Researcher: The target is quinol monooxygenase YgiN from Actinomycetes: MLTPGPNGPVRPMTRAAESGTEVWAVARLKPHEGKLEEFKRAAAKCREATRTRDTGTLRYEIHLSADESECVFIEGYRDVDALLEHNANIGALLPAMLSTGSVSAELFGHFSDEFKTRWQGDPVQFFAPLEAARSSAGA

The starting nanobody, numbered sequentially, is: QVQLVESGGGLVQAEGSLRLSCLVSGDIENYFSIGWYRQAPGKQREFVARILFDVITSYADSVRGRFTISKDNSKKTLYLQMGSLQPEDTAVYYCRLDNLRSYWGQGTQVTVSS

Backbone model:
Amino acid sequence: MLTPGPNGPVRPMTRAAESGTEVWAVARLKPHEGKLEEFKRAAAKCREATRTRDTGTLRYEIHLSADESECVFIEGYRDVDALLEHNANIGALLPAMLSTGSVSAELFGHFSDEFKTRWQGDPVQFFAPLEAARSSAGA
Amino acid sequence: QVQLVESGGGLVQAEGSLRLSCLVSGDIENYFSIGWYRQAPGKQREFVARILFDVITSYADSVRGRFTISKDNSKKTLYLQMGSLQPEDTAVYYCRLDNLRSYWGQGTQVTVSS
Repeated sequence: MLTPGPNGPVRPMTRAAESGTEVWAVARLKPHEGKLEEFKRAAAKCREATRTRDTGTLRYEIHLSADESECVFIEGYRDVDALLEHNANIGALLPAMLSTGSVSAELFGHFSDEFKTRWQGDPVQFFAPLEAARSSAGA
Repeated sequence: QVQLVESGGGLVQAEGSLRLSCLVSGDIENYFSIGWYRQAPGKQREFVARILFDVITSYADSVRGRFTISKDNSKKTLYLQMGSLQPEDTAVYYCRLDNLRSYWGQGTQVTVSS
């Protein structure tokens, strides 16, 4: 539940969130011919559900290319469980949106091999953070 | 606690066909990903086919064009139609459901003889 007010939104509940637990995604959808308006309606429902149901989503933005031939989702989550919560919260809405176009995604962060098995065969790529050489880090 | 029971495995000749079933004890609409994996002796479990978010079907390259995943929500059953079977398709086949957690069946043996 969102509680905007004089103090603004509360940070995610845990203050003990570990460095490196955040995960991010960039998803791309190319609408099929004639499906852009259907996509926009479905996307609006997903955005509303995200705003009202998610508890660990840090960012959920939907952008269109200038010619509207491609839609880009920029997504940020406190951790992998928050990402899975998001998928569960919008799961019933996703068929309507995903049927409007071809989709692919890039996921960023630290993911277990078990998590990655959920996406084998789908157009999903995983990227781990670029680690600085230890000689340049302060630790 | 959801239970998954695979059936339909067995011995089949090369170029033959089999249809695997996975009976689910609950509504399969409650899961955003439903699919099939397989494991041959001495190898890692590998992806075979998936229905994601009810509309995206995906296949491993090794089975594309030969296998078809489908489901019947009213029968609470996930299917894998396997055609043009080859000896390298020999494996234990597992169904899998995903929502916040992942659930696996116990597997059904498929053996393809030359």

Modeller: All structures and outcomes here are computed rather than measured, so real binding may differ.

Researcher: What does Ser58Gly do in the binder's CDR2?

Modeller: Predicted binding is weaker. Serine hydrogen-bonds to target Asp122, and glycine has no side chain to do so. That may explain the loss, though the variant cannot be placed reliably on the target.

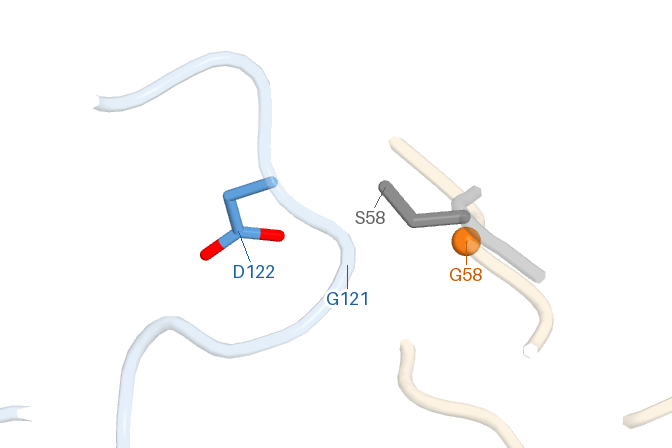
Ser58Gly beside target Gly121 and Asp122, with the old side chain gray, the new residue orange and target residues blue. Here and below, any dashes link polar atoms that lie close in one sampled model; the discussion ignores those that don't recur across predictions.

Researcher: What about Phe53Leu in CDR2 with Ser102Asn in CDR3?

Modeller: The pair is predicted to be very harmful. In the template, our best design so far, Phe53 rests against target Asn87, Leu94 and Leu98, while Ser102 hydrogen-bonds to target Arg118. The new contacts are uncertain, and either replacement could be responsible.

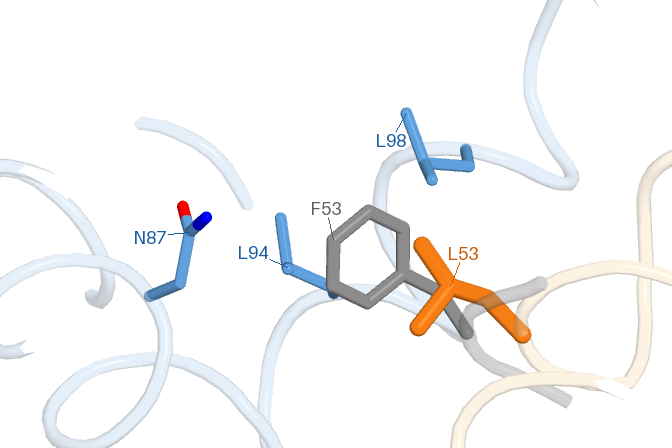
Phe53Leu with target Asn87, Leu94 and Leu98.

Researcher: And Arg96Lys in CDR3?

Modeller: Predicted binding is much weaker. Arginine forms a salt bridge with target Glu114 and a hydrogen bond with Thr117. Lysine's placement is unresolved, but it keeps the charge, so arginine's reach or branched tip may matter.

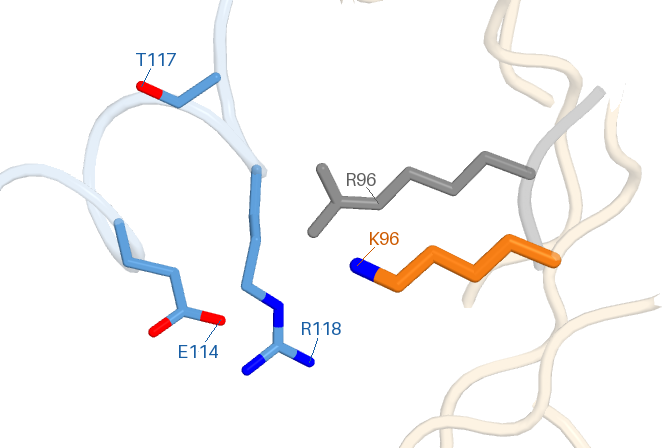
Arg96Lys with target Glu114, Thr117 and Arg118.

Researcher: How do Arg96Glu and Asp98Asn fare together in that loop?

Modeller: They are predicted to be very harmful, leaving no dependable binding geometry. The template pairs Arg96 with target Glu114 and Asp98 with target Arg118. Reversing one charge and neutralizing the other would presumably break both salt bridges.

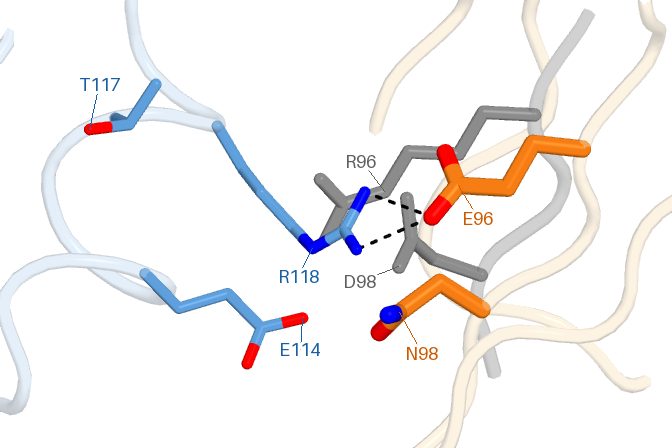
Arg96Glu and Asp98Asn with target Glu114, Thr117 and Arg118.

Researcher: What happens with Ser102Thr?

Modeller: This variant has weaker predicted binding. Threonine retains a hydroxyl like the one serine offers target Arg118. Its extra methyl may fit awkwardly, but the structure is too uncertain to show a cause.

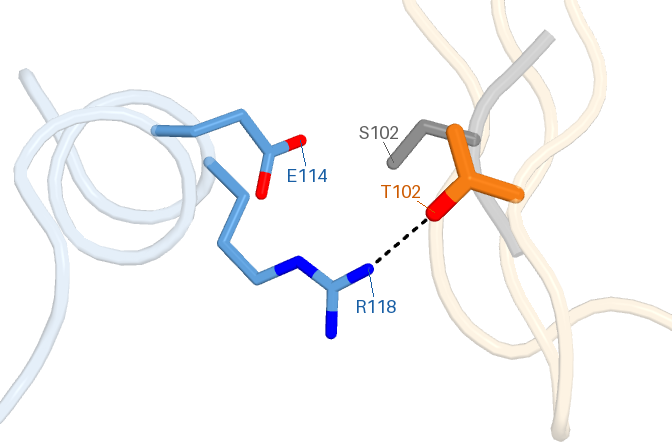
Ser102Thr with target Glu114 and Arg118.

Researcher: And Asp98Asn alone?

Modeller: Predicted binding is much weaker, with no clear docking arrangement. Asparagine is about the size of aspartate but cannot form its salt bridge to target Arg118, suggesting that the charge matters in this template.

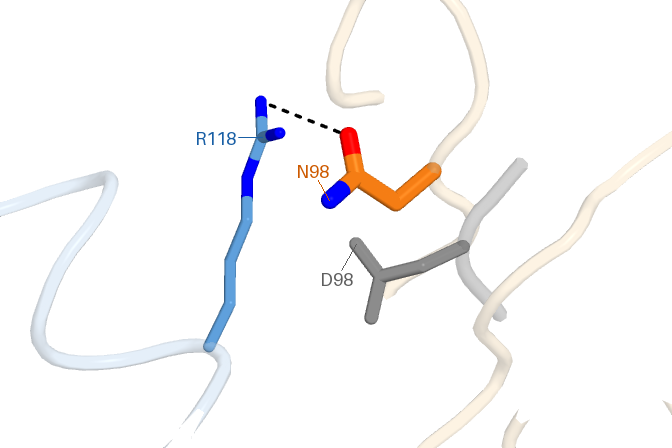
Asp98Asn with target Arg118.

Researcher: What comes of Leu52Phe in CDR2 plus Leu100Ser in CDR3?

Modeller: The combination is predicted to be very harmful. Binder Leu52 lies against target Trp119, and binder Leu100 against target Leu84. The ring might crowd the first site, or serine might leave the second underfilled, but there is no trustworthy structure to consult.

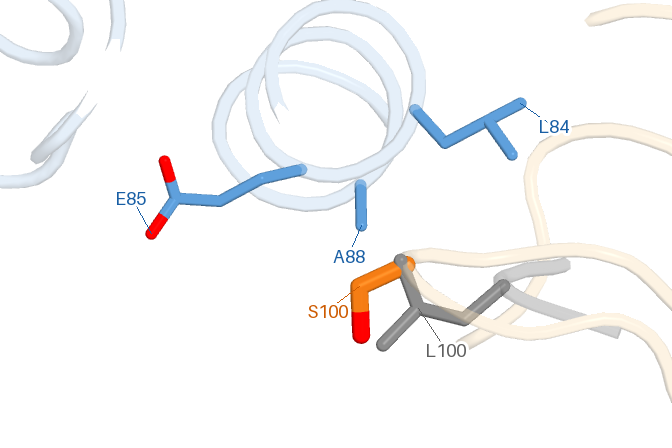
Leu100Ser with target Leu84, Glu85 and Ala88.

Researcher: Back in CDR2, what does Ser58Asn do?

Modeller: It makes predicted binding weaker, and its contacts are unclear. Since glycine also loses ground, serine's short hydroxyl side chain may be particularly suited to reaching target Asp122.

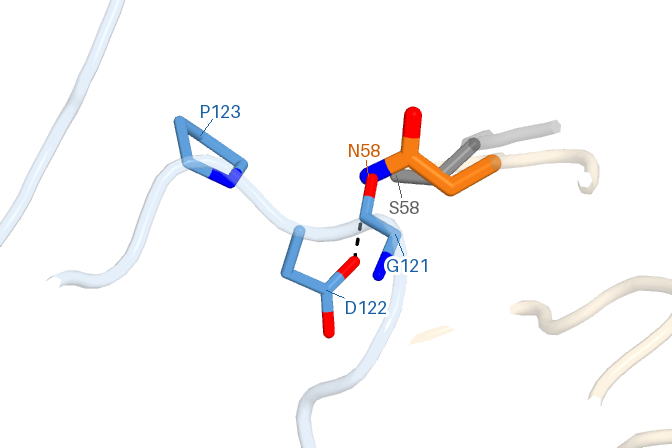
Ser58Asn with target Gly121, Asp122 and Pro123.

Researcher: And Asp54Asn in the same loop?

Modeller: That is predicted to be harmful. Aspartate only grazes target Pro95, and the variant has no reliable placement, so the contacts do not explain the result.

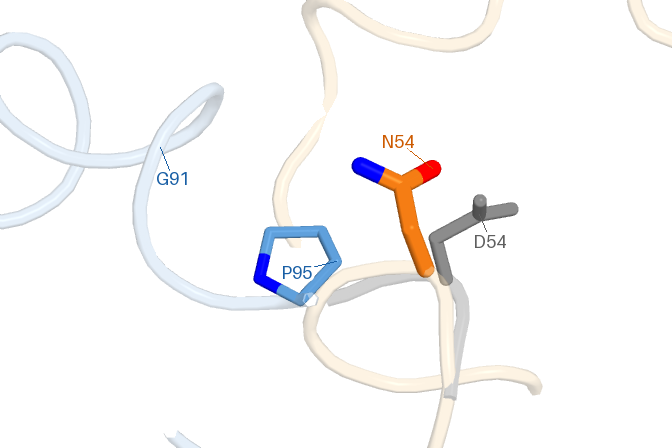
Asp54Asn with target Gly91 and Pro95.

Researcher: What about Phe32Tyr in CDR1?

Modeller: Predicted binding is much stronger, and this variant becomes the template. The ring still sits against target Asn87, while the added hydroxyl hydrogen-bonds to target Arg118. Binder Leu100 gains a backbone hydrogen bond to that arginine too, and binder Phe53 trades contact with target Asn87 for Trp119. The benefit plausibly comes from adding a polar bond while keeping aromatic packing.

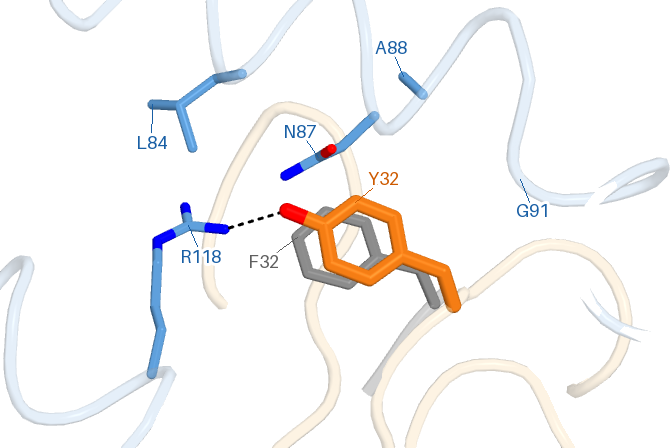
Phe32Tyr with target Leu84, Asn87, Ala88, Gly91 and Arg118.

Researcher: How does this template respond to Arg50Ser with Ser58Asn, both in CDR2?

Modeller: Its predicted binding becomes much weaker. Binder Arg50 hydrogen-bonds to the target backbone at Thr117, Arg118 and Gln120, leans on Trp119 and forms a salt bridge with Asp122. Binder Ser58 bonds to target Gly121 and Asp122. The replacements merely brush this stretch, and the binder's Tyr37 and Arg96 lose their bonds to target Thr117. The network seems to unravel, though the arginine's share is not isolated.

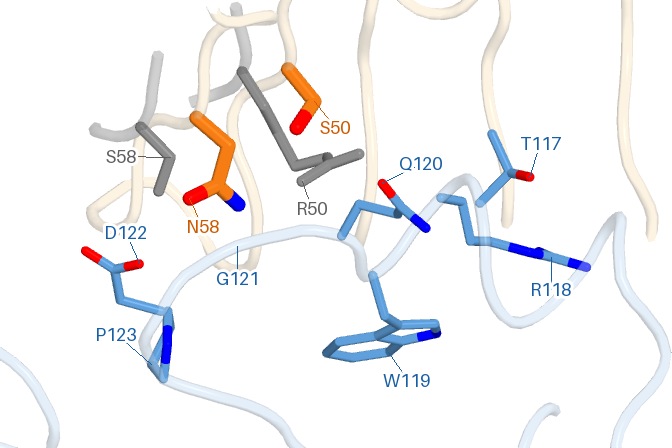
Arg50Ser and Ser58Asn with the target stretch from Thr117 to Pro123.

Researcher: And Asp54Ser with Ser58Asn?

Modeller: Together they are predicted to be very harmful. In this template Asp54 sits against target Pro95, and Ser58 engages target Gly121 and Asp122. The new arrangement is unresolved. Ser58Asn alone is unfavorable in the starting design, so it probably contributes.

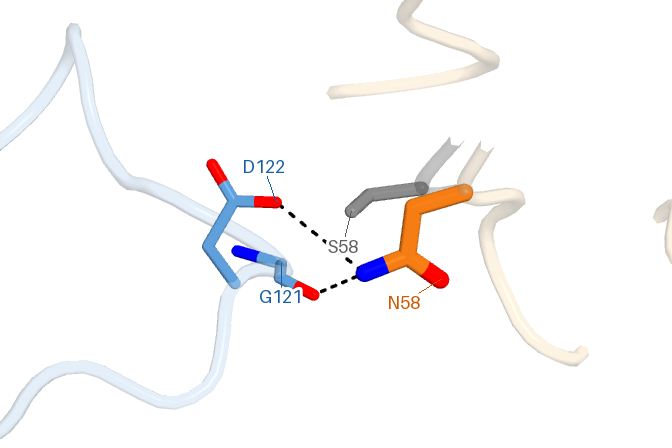
Ser58Asn with target Gly121 and Asp122.

Researcher: What does Leu100Gln do in CDR3?

Modeller: It is predicted to be helpful and joins the template. Glutamine keeps leucine's contacts with target Leu84 and Ala88 and the backbone bond to Arg118, and also reaches Glu85. A long side chain with a polar tip may suit this partly greasy, partly charged helix surface.

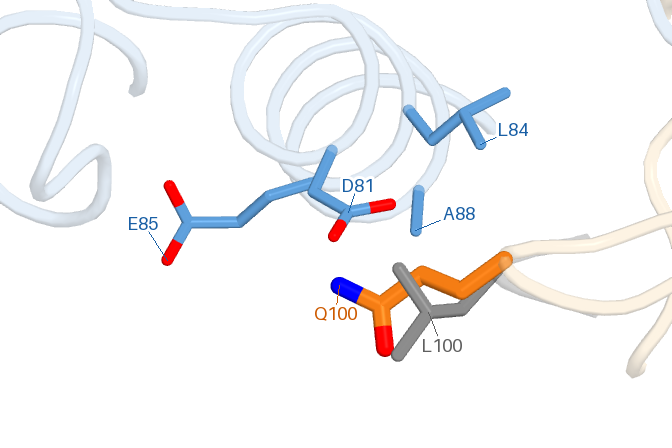
Leu100Gln with target Asp81, Leu84, Glu85 and Ala88.

Researcher: What about Tyr31Phe in CDR1 with Ser102Phe in CDR3?

Modeller: Predicted binding is stronger, so both enter the template. Binder position 31 has no consistent target contact before or after. Position 102 exchanges its hydrogen bond to target Arg118 for packing against Glu114 and Arg118. Binder Val55 gains contact with target Ser99, while binder Phe47 leaves target Gly121, binder Asp54 leaves target Pro95, and binder Arg96 loses its salt bridge. The new ring's packing may outweigh those losses, but neither replacement is tested alone.

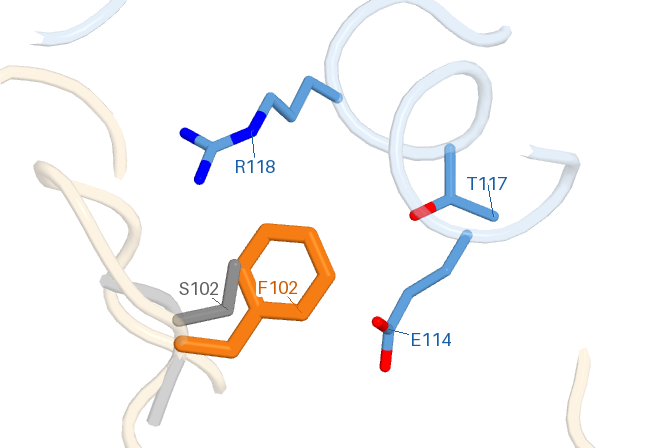
Ser102Phe with target Glu114, Thr117 and Arg118.

Researcher: And Phe53Tyr in CDR2?

Modeller: It is predicted to be harmless but offers no clear gain, so the template keeps phenylalanine. Both rings meet target Leu94 and Leu98. With tyrosine, binder positions 52 and 53 lose contact with target Trp119, perhaps offset by binder Gln100 regaining a backbone bond to target Arg118.

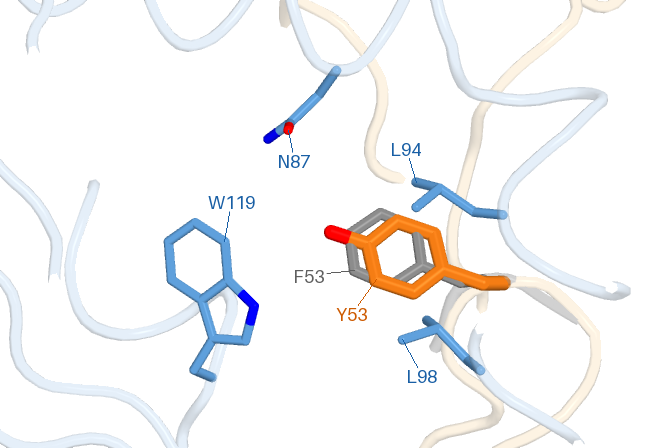
Phe53Tyr with target Asn87, Leu94, Leu98 and Trp119.

Researcher: How does Ile56Gln fare in that loop?

Modeller: Predicted binding is much weaker. Isoleucine nestles against target Leu98, whereas glutamine only skims Val103, Asp122 and Pro123. Binder Phe53 also loses target Trp119, and binder Val55 loses target Ser99. A polar amide probably suits this hydrophobic patch poorly.

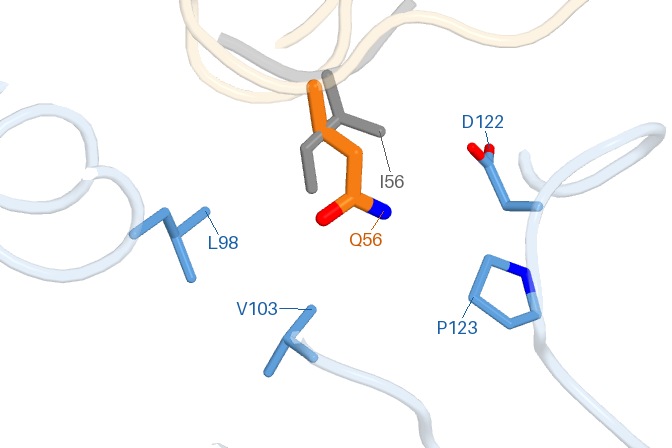
Ile56Gln with target Leu98, Val103, Asp122 and Pro123.

Researcher: Which design is best overall?

Modeller: The one carrying Tyr31Phe, Phe32Tyr, Leu100Gln and Ser102Phe, with much stronger predicted binding than the start and a confidently modelled interface: QVQLVESGGGLVQAEGSLRLSCLVSGDIENFYSIGWYRQAPGKQREFVARILFDVITSYADSVRGRFTISKDNSKKTLYLQMGSLQPEDTAVYYCRLDNQRFYWGQGTQVTVSS

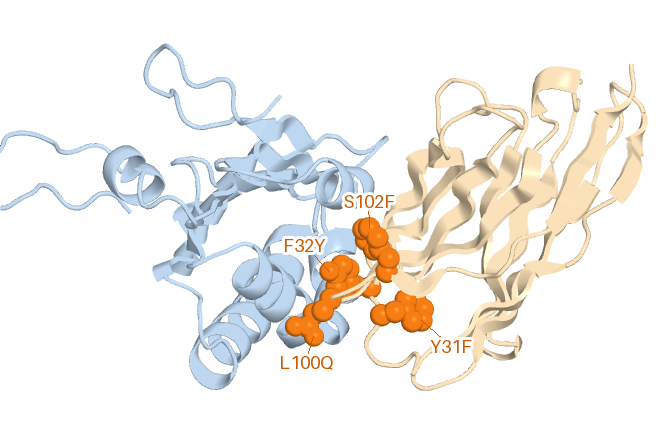
The final complex, with the target pale blue, the binder pale orange and side chains that differ from the start as orange spheres.

Researcher: What does this target want from a binder?

Modeller: The predictions favor a polar network along target Thr117 to Asp122, supplied by binder Tyr37, Arg50, Ser58, Arg96 and the backbone of Asn99. The clearest gain is tyrosine at binder position 32, whose hydroxyl reaches target Arg118. They also favor hydrophobic side chains at binder positions 52, 53, 55 and 56 against target Leu94, Pro95, Leu98 and Trp119, with tyrosine tolerated at 53. Glutamine suits binder position 100, and phenylalanine suits 102, at least alongside Phe31.

In the binder, the predictions argue against glutamine at 56, glycine or asparagine at 58, lysine at 96 and threonine at 102. They also favor keeping Asp54 and Asp98: neither is a steady contact in the final interface, yet changing either to asparagine weakens the starting design's predicted binding.